A tyrosine, set between an isoleucine and a glutamate on a short strand, was the most distinctive residue of the site we will look at. It belongs to a xylose isomerase-like TIM barrel domain-containing protein from Bacillus sp. UMB0893, the target for a minibinder of 93 residues. Everything said here about structures and binding comes from computational prediction, not from measurement.

The target sequence, which may be one domain of the protein: MYGLFTAQNQNWFEDIVRPLNLPLAYDISHAFISFKGDNRLLLEQIEKLDSYIQYFHVVDSKGQQHDGLQLGTGKINWEPILPFLMNRPYIYEINLKDITAAVEMYESHLYLLHLSKHTYF

The starting binder: MKLVKEIPIEDGILRIYEYDDDVDDFEDEEVKEKAKELIDFGKELISDDEDVDFYIAQIYEGDNIISMGLFFSNGNKIIPFIGINIIIRFEGN

Predicted complex (target, then binder):
């Protein structure tokens, strides 16, 4: 069960998630869209939900619709989110026709690897 | 495990292995444990009724593995690709 619908119930965390201790799958791009492209609100929600998030779905967006962009080509600010990703699983939301096209998915993964290498150097 | 694809990338090589229910082909114990964790997580996401192939992808810089992930495939059909990233950091000597 994924409790993220974000824009329609301003008390959903206090009324549903926290009382029931719901495990969440957090879709970063859909959350970003629901905040109309506001990176500060996105980060604040991830920080608030941290202990409830079991895993993430990752794909980039320009903040208006589900664009399905490679990470680094949209408007999500991934750098401050990275510490939350690195301690749990995350799933790239990229549709491939076959395994030989996997290199396009790895452009997003390479983006994250470059961020992780430079975080403390 | 069987190497099925080797792709040059910026500053390294991406190697994709077909999973055959045996991770013992990897020599490094940390690599084996992380591969098993990836497979276990991937199986949790897939229904028991789904017939999919698992692949393990590894990114090499020189002789060091700097990343490992899991791919799912349903043969030649278009399916959502789910990559699971567990970062394995190997320190250079």
């Amino acid at each position: 069960m994924y409790g993220l619908f974000t824009a329609q119930n301003q008390n959903w965390f206090e009324d549903i998630v926290r009382p029931l201790n719901l495990p969440l799958a957090y879709d970063i791009s859909h959350a970003f869209i629901s905040f109309k492209g506001d990176n500060r609100l996105l980060l604040e929600q991830i920080e608030k939900l941290d202990s409830y998030i079991q895993y993430f779905h990752v794909v980039d967006s320009k903040g208006q619709q589900h664009d399905g962009l490679q990470l680094g080509t949209g408007k999500i600010n991934w750098e401050p989110i990275l510490p939350f990703l690195m301690n749990r699983p995350y799933i790239y939301e990229i549709n491939l026709k076959d395994i030989t096209a996997a290199v396009e998915m790895y452009e997003s993964h390479l983006y994250l690897l470059h961020l992780s290498k430079h975080t403390y150097f | 495990m069987k190497l099925v694809k080797e792709i040059p990338i910026e500053d390294g090589i991406l190697r994709i292995y077909e999973y055959d229910d045996d991770v013992d082909d990897f020599e490094d114990e940390e690599v084996k444990e992380k591969a098993k964790e990836l497979i276990d997580f991937g199986k949790e996401l897939i229904s028991d009724d789904e017939d999919v192939d698992f692949y393990i992808a590894q990114i090499y810089e020189g002789d060091n593995i700097i990343s490992m992930g899991l791919f799912f495939s349903n043969g030649n059909k278009i399916i959502p690709f789910i990559g699971i990233n567990i970062i394995i950091r190997f320190e250079g000597n």

A script chose the substitutions, all of them in the binder. Each candidate was built on the best design so far, which we will call the parent, and compared with it. At the outset, the model could not place the binder on the target with any confidence.

## Candidate 1: positions 81 and 82

We began on the binder's fifth strand, with Phe81Tyr and Ile82Leu. Neither original residue had a known partner, since the parent had no dependable pose. The pair was predicted to impair binding. Adding a hydroxyl to one side chain and moving the branch in its neighbour left the placement uncertain, so the starting design remained the parent.

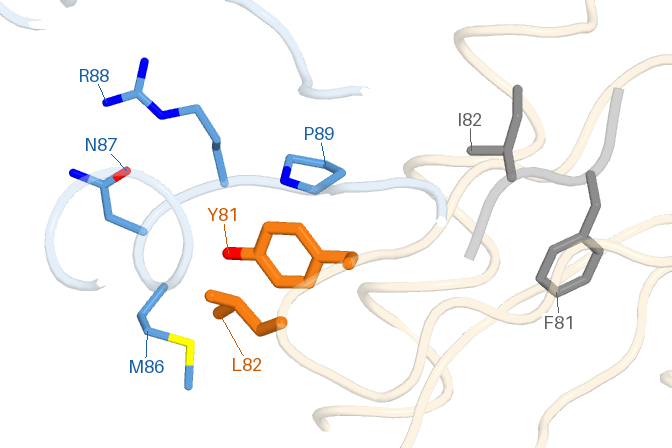
Ile82Leu and Phe81Tyr near target Met86, Asn87, Arg88 and Pro89, with the old binder laid onto the new pose, old side chains in gray, new ones in orange and target residues in blue. Dashes in these pictures mark polar contacts in a single prediction; the discussion ignores those that don't recur across predictions.

## Candidate 2: positions 41 and 71

Phe41Arg, in the first helix, came with Phe71Leu, on the fourth strand; neither ring had contacts we could trust. By the model, this candidate was less likely to bind, and it was dropped. It found no reliable pose either. Giving up aromatic surface may have been costly, but there was no interface in which to check that idea.

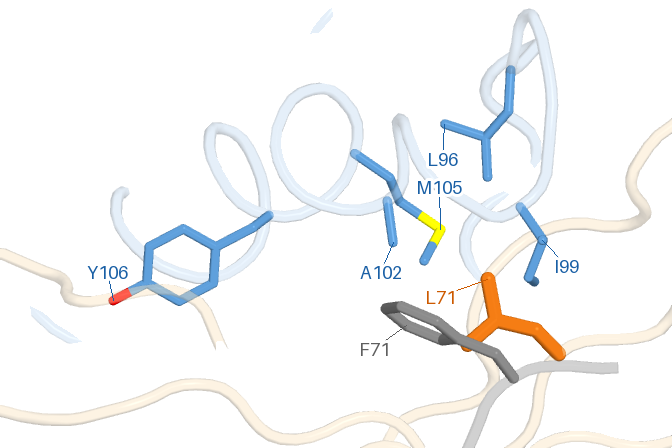
Phe71Leu, shown with target Leu96, Ile99, Ala102, Met105 and Tyr106.

## Candidate 3: position 67

Ser67Arg exchanged a small polar residue on the fourth strand, with no established partner, for a long, positively charged one. The prediction was for impaired binding. Arginine can form salt bridges and hydrogen bonds, but the binder remained unplaced and the contacts offered no explanation. The serine stayed.

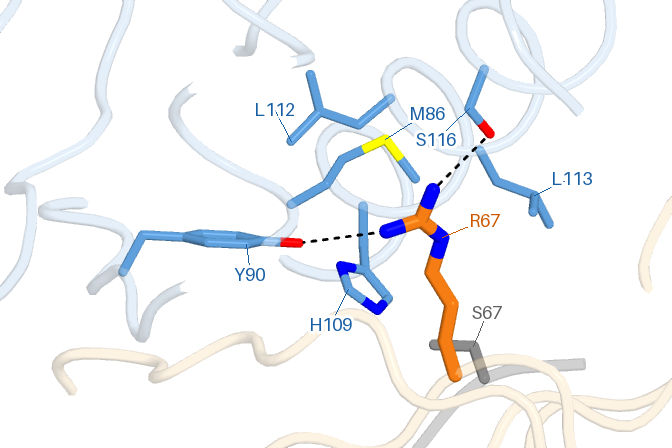
Ser67Arg among target Met86, Tyr90, His109, Leu112, Leu113 and Ser116.

## Candidate 4: position 66

Next door, Ile66Asn replaced a hydrophobic residue whose contacts were likewise unknown. This made the design less likely to bind, by the model, and again no convincing complex emerged. Asparagine generally suits a strand less well than isoleucine does, which might have mattered. The parent was unchanged.

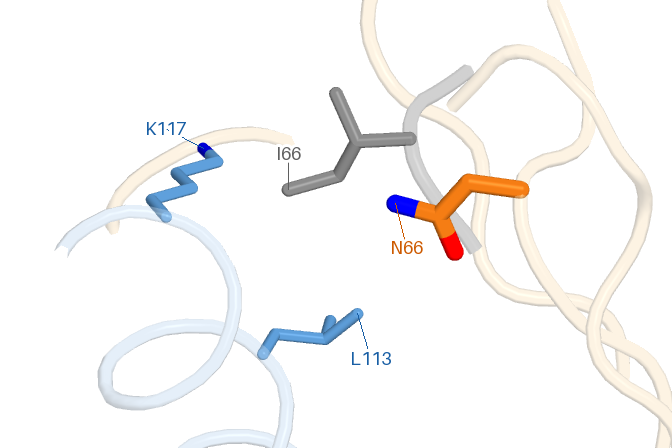
Ile66Asn beside target Leu113 and Lys117.

## Candidate 5: positions 9 and 81

Ile9Met on the first strand was combined with Phe81Leu on the fifth, both at positions without assigned contacts. Together they were predicted to impair binding. The new side chains were still hydrophobic, but their different shapes did not settle the binder on the target. Neither was kept, and we could not apportion the loss between them.

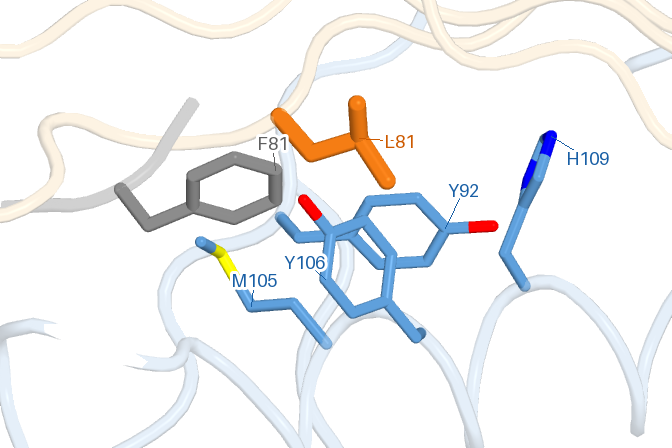
Phe81Leu near target Tyr92, Met105, Tyr106 and His109, with the old binder laid onto the new pose.

## Candidate 6: positions 66 and 82

Ile66Phe and Ile82Leu changed isoleucines on the fourth and fifth strands, neither with a known partner. The model rated the result less likely to bind than the parent, and it was set aside. The pose stayed uncertain. Both substitutions removed beta-branched side chains, which strands tend to favor, though no contacts were available to support that explanation.

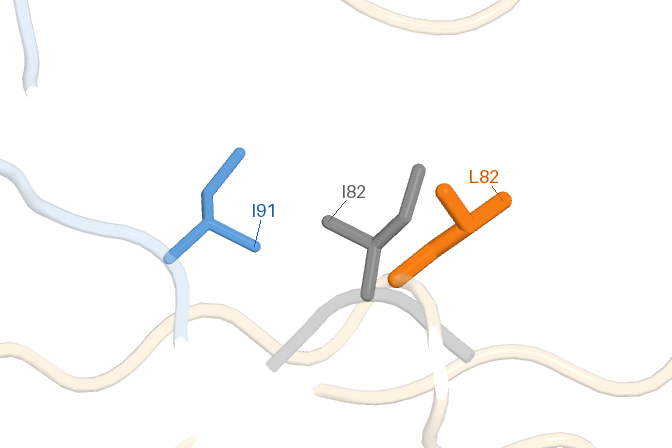
Ile82Leu next to target Ile91, with the old binder laid onto the new pose.

## Candidate 7: positions 69 and 81

Gly69Asn added a polar side chain to the fourth strand, while Phe81Val shrank one on the fifth. What the old residues touched was unknown. Binding was predicted to be impaired, and the binder still lacked a trustworthy placement. Phe81 had now been replaced by tyrosine, leucine and valine without benefit, but always alongside another substitution. We kept the starting design.

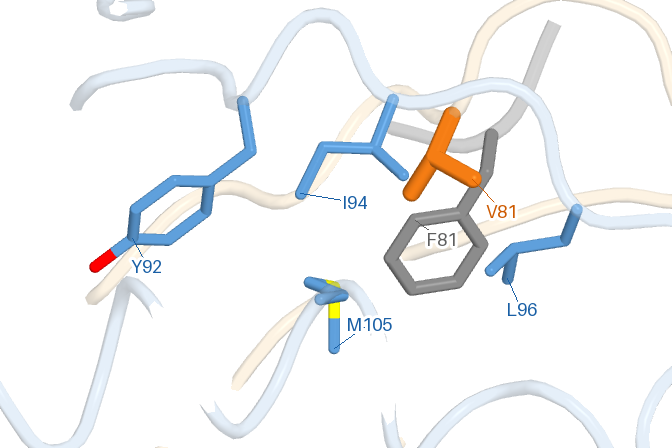
Phe81Val, shown with target Tyr92, Ile94, Leu96 and Met105.

## Candidate 8: positions 12 and 83

Gly12Phe and Gly83Val put hydrophobic side chains on the second and fifth strands, where the glycines had no established contacts. This pair was predicted to improve binding, and the candidate became the parent.

Now we had an interface to look at. Binder Phe12 lay against Leu110, Leu113 and His114 on a target helix. Binder Val83 made a backbone hydrogen bond with target Tyr90 and packed against the target's Tyr90, Tyr92 and His109.

The phenyl ring plausibly covered a hydrophobic patch that glycine could not reach. Valine favors the extended conformation, so it may have helped the fifth strand pair with the target's strand while also filling the space beside the tyrosines. Because the substitutions arrived together, neither could claim the gain alone.

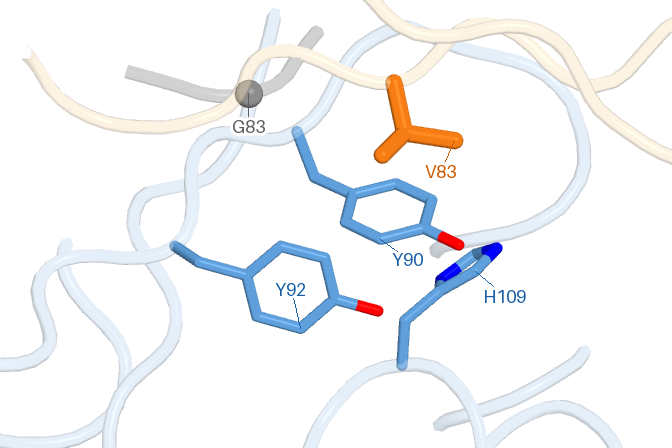
Gly83Val with target Tyr90, Tyr92 and His109, the old binder laid onto the new pose.

## Candidate 9: positions 67 and 79

Ser67Arg returned, this time with Ile79Trp. In the new parent, binder Ser67 was hydrogen-bonded to target His109, while binder Ile79 had no consistent contact. The candidate was far less likely to bind, by the model, and was discarded. Its pose was no longer reliable. Arginine may have been too long for the place serine occupied, in keeping with candidate 3, although this comparison could not clear the tryptophan.

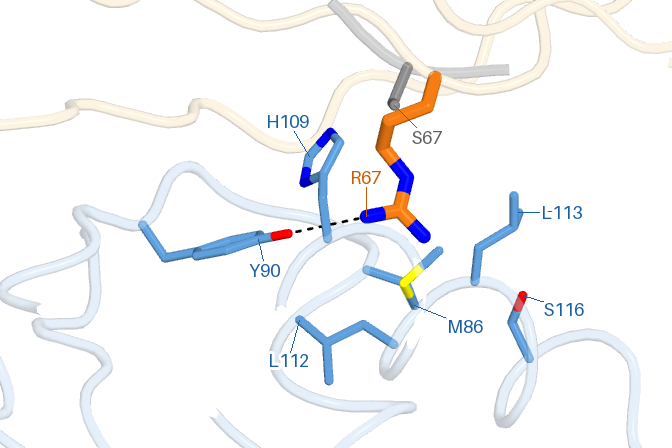
Ser67Arg, shown with target Met86, Tyr90, His109, Leu112, Leu113 and Ser116.

## Candidate 10: position 76

Asn76Asp put a negative charge on a binder loop, at a residue that had no lasting contact with the target. Predicted binding was essentially unchanged, and the parent stood.

The aspartate only grazed target Lys97. Along the fifth strand, partners shuffled: binder Ile82 moved from target Ile91 to Leu96, binder Val83 from target Tyr92 to Ile91, and binder Ile84 picked up target Tyr92. So glancing an encounter between opposite charges probably offered little.

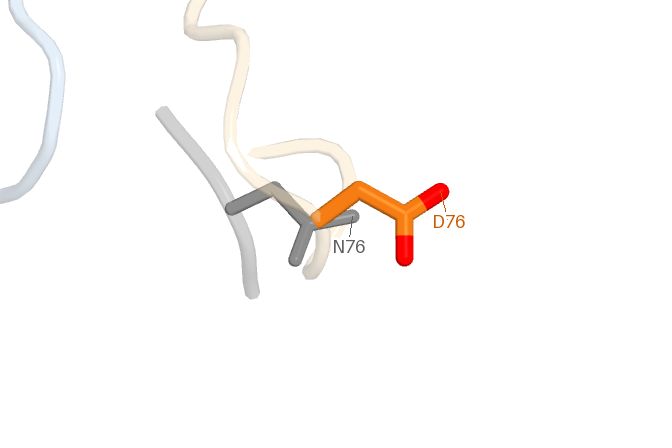
Asn76Asp, with no target residue close enough to be drawn.

## Candidate 11: positions 9 and 41

Ile9Phe and Phe41Tyr each enlarged a residue at the interface. Binder Ile9 had rested on target Tyr106 and Leu110, and binder Phe41 on target Tyr55 and Pro89. The model predicted that the pair would impair binding. With the pose uncertain again, we could not tell whether the ring at position 9 crowded the helix or the hydroxyl at position 41 sat badly. Neither went forward.

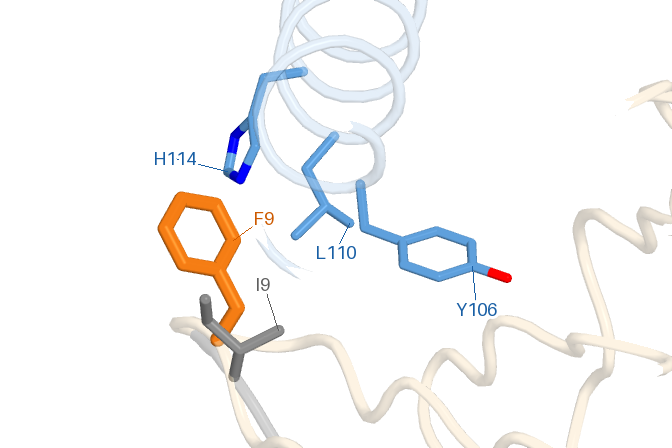
Ile9Phe near target Tyr106, Leu110 and His114.

## Candidate 12: positions 61 and 79

Glu61Arg reversed a charge on the third strand and was paired with Ile79Trp. Binder Glu61 had formed a salt bridge with target Lys117, whereas binder Ile79 had no regular partner. By the model, the candidate was more likely to bind, and both substitutions were carried forward.

Binder Arg61 packed against target Lys117, despite their like charges. Binder Trp79 just brushed target Ile94, and binder Phe81 gained packing on that same residue. These contacts did not readily explain the gain; perhaps the extra packing outweighed an exposed salt bridge. Tryptophan was evidently tolerable here, which cast more suspicion on Arg67 in candidate 9.

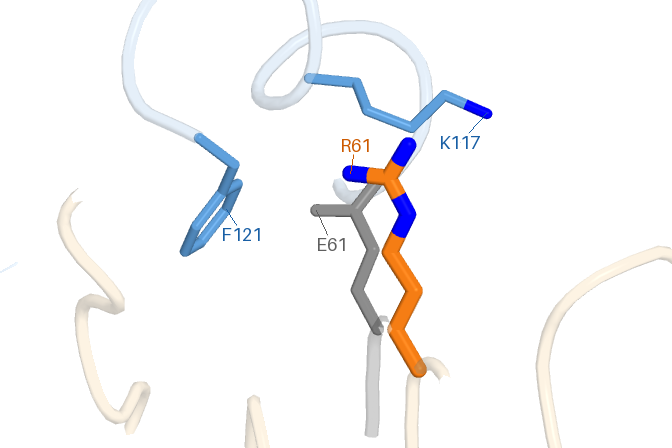
Glu61Arg beside target Lys117 and Phe121.

## Candidate 13: positions 71 and 90

Phe71Met came with Phe90Tyr, in a binder loop. Binder Phe71 had packed against target Ile99 and Met105, and binder Phe90 had only skimmed target Tyr120. These substitutions were predicted to impair binding and were not retained.

The methionine kept both partners and added target Ala102, while the new tyrosine met target Phe121. Elsewhere, however, binder Phe12 lost target Leu113, binder Arg61 lost its packing on target Lys117, and binder Ile78 lost a backbone hydrogen bond to target Leu96. The local additions apparently did not repay the looser fit beyond them.

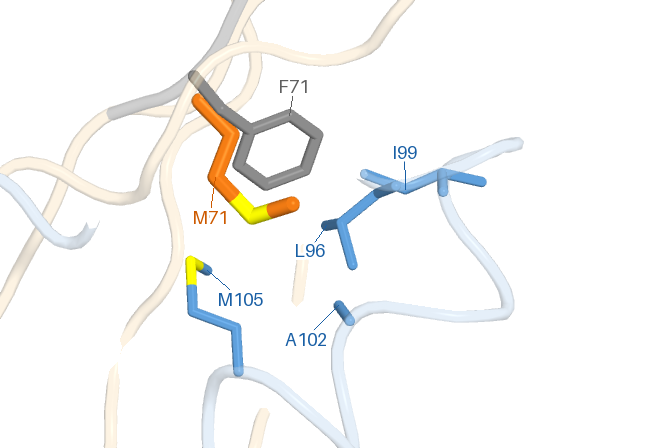
Phe71Met among target Leu96, Ile99, Ala102 and Met105.

## Candidate 14: position 80

Pro80Lys changed a fifth-strand residue that had packed against target Ile91. On its own, it was predicted to improve binding, giving us a new parent.

Binder Lys80 preserved that packing and added a salt bridge to target Glu93. Binder Trp79 gained a backbone hydrogen bond with target Ile94. Binder Phe71 picked up the target's Ile94 and Ala102, while binder Phe81 let go of Ile94.

Two effects probably cooperated. Lysine offers a hydrocarbon stem for the isoleucine and a charged tip for the glutamate. And proline, with its constrained backbone and missing amide hydrogen, tends to disrupt strands, so removing it may have let the pairing extend.

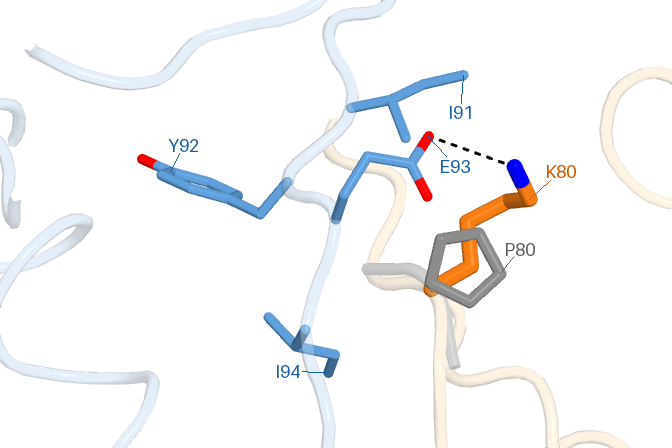
Pro80Lys alongside target Ile91, Tyr92, Glu93 and Ile94.

## Candidate 15: positions 9 and 86

Ile9Leu and Ile86Val were conservative substitutions on the first and fifth strands. Binder Ile9 had touched target Tyr106, and binder Ile86 had no persistent contact. The model judged this candidate more likely to bind, so it took over as parent. Leucine still rested on the target's Tyr106, and valine still had no steady partner. A subtle change in fit or in the binder's own packing was possible, but the contacts did not reveal the cause.

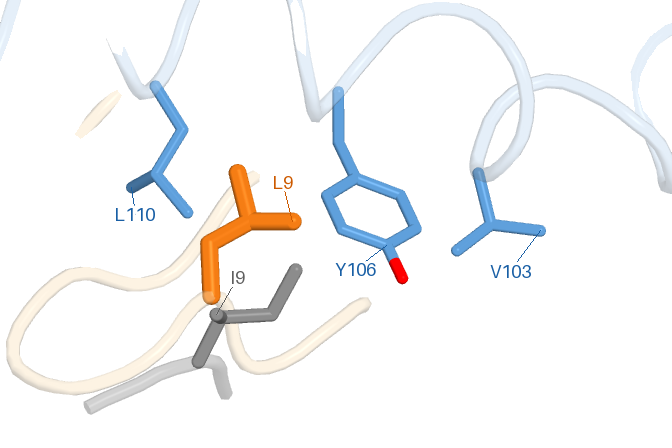
Ile9Leu with target Val103, Tyr106 and Leu110.

## Candidate 16: positions 61 and 80

Arg61Asn was combined with Lys80Pro. Binder Arg61 had packed against target Lys117 and hydrogen-bonded to the backbone of target Phe121; binder Lys80 had engaged target Ile91 and Glu93. Binding was predicted to be severely impaired, and the parent was kept.

The shorter asparagine made no stable contact, and proline retained the packing on target Ile91 without the salt bridge. Binder Phe81 gained target Tyr106, but the binder's Ile7, Ile16 and Phe71 lost the target's Val103, Ile99 and Ile94, respectively. Candidate 14 suggested that proline accounted for part of the damage, and the loss of arginine's reach may have added to it.

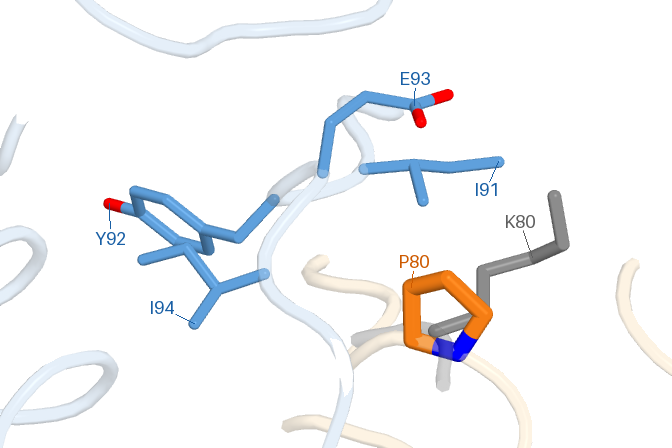
Lys80Pro, shown with target Ile91, Tyr92, Glu93 and Ile94.

## Candidate 17: positions 41 and 55

Phe41Ile came with Tyr55Phe on the binder's third strand. Binder Phe41 had packed against the target's own Tyr55 and its Pro89, while binder Tyr55 had rested on target Ile99. This design was much less likely to bind, by the model, and went no further.

Binder Ile41 reached only target Pro89, and binder Phe55 had no steady contact. Binder Lys77 gained a backbone hydrogen bond with target Leu96, but the binder's Ile16, Leu45 and Ile59 lost the target's Ile99, Tyr55 and Leu113, respectively. A smaller side chain and a missing hydroxyl seemed together to have loosened packing across a broad area.

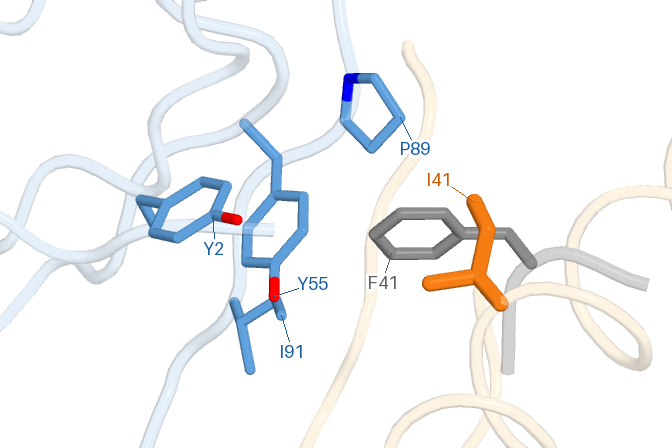
Phe41Ile near target Tyr2, Tyr55, Pro89 and Ile91.

## Candidate 18: positions 12 and 81

Phe12Tyr was paired with Phe81Val. Binder Phe12 had covered target Leu110, Leu113 and Lys117. Binder Phe81 had made a backbone hydrogen bond with target Tyr92 and packed against both that residue and target Met105. The model predicted a large impairment of binding, so both phenylalanines stayed.

The pose had shifted. Binder Tyr12 kept only the leucines, and binder Val81 met target Leu96 instead of its former partners. Binder Trp79 now engaged target residues Leu96 through Asp98, while binder Asp11 lost its salt bridge to target Lys117 and the binder's Ile59 and Phe71 lost packing. Valine may have been too small to hold the strand in place, though the added hydroxyl could also have contributed.

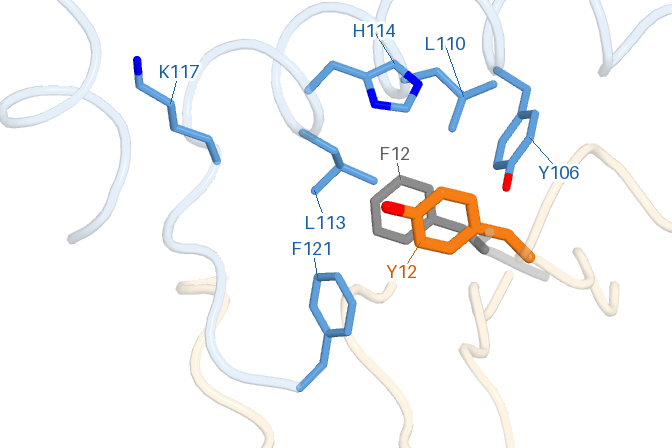
Phe12Tyr, shown with target Tyr106, Leu110, Leu113, His114, Lys117 and Phe121.

## Candidate 19: positions 10 and 66

Glu10Lys, in a loop, accompanied Ile66Pro on the fourth strand. Binder Glu10 had hydrogen-bonded to target His114, and binder Ile66 had packed against target Phe121. By the model, the candidate was far less likely to bind, and it was not adopted.

Binder Lys10 lay against target His114 without the hydrogen bond, and binder Pro66 touched target Leu113 instead of Phe121. Binder Leu9 gained target Leu110 and binder Phe12 gained target His114, but binder Ile87 also lost target Phe121. The proline may have distorted its strand, while lysine could not replace glutamate as a hydrogen-bond acceptor.

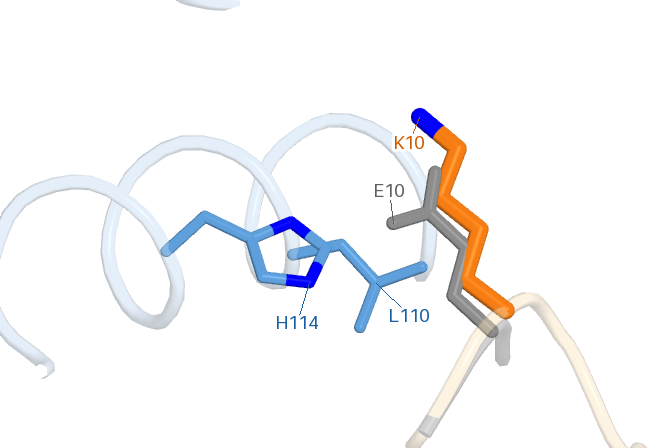
Glu10Lys beside target Leu110 and His114.

## What the predictions favor

The best design overall was candidate 15, which carried Ile9Leu, Gly12Phe, Glu61Arg, Ile79Trp, Pro80Lys, Gly83Val and Ile86Val. It had a confidently modelled interface and was predicted to be far more likely to bind than the starting design.

Its sequence: MKLVKEIPLEDFILRIYEYDDDVDDFEDEEVKEKAKELIDFGKELISDDEDVDFYIAQIYRGDNIISMGLFFSNGNKIWKFIVINVIIRFEGN

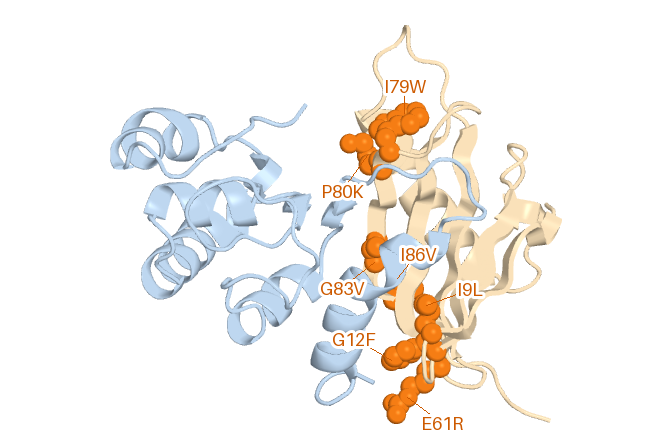
The whole final complex, with the target in pale blue, the binder in pale orange and the side chains that differ from the start as orange spheres.

Above all, the predictions favored a binder strand running alongside the target's, with binder Ile78, Trp79, Phe81 and Val83 making backbone hydrogen bonds to target Leu96, Ile94, Tyr92 and Tyr90, respectively. On that strand, they favored an aromatic ring at position 81, a beta-branched hydrophobic residue at 83, and a long, positive side chain at 80 facing target Glu93. Only that lysine's predicted benefit was isolated by a single substitution.

Around the strand, the modelled interface relied on hydrophobic cover: binder Phe12 over target Leu110 and Leu113, binder Leu9 on target Tyr106, binder Phe71 and Tyr55 on target Ile99, binder Phe41 on target Tyr55 and Pro89, and binder Ile66 on target Phe121. At the rim, the favored design offered acidic residues at positions 10 and 11 to target His114 and Lys117, a small hydrogen-bonding residue at 67, and a long arginine at 61 that reached the backbone of target Phe121.

With the caution that most substitutions came in pairs, the predictions argued against glycine at binder positions 12 and 83, proline at 66 or 80, arginine at 67, and smaller replacements for the phenylalanines at 41, 71 and 81.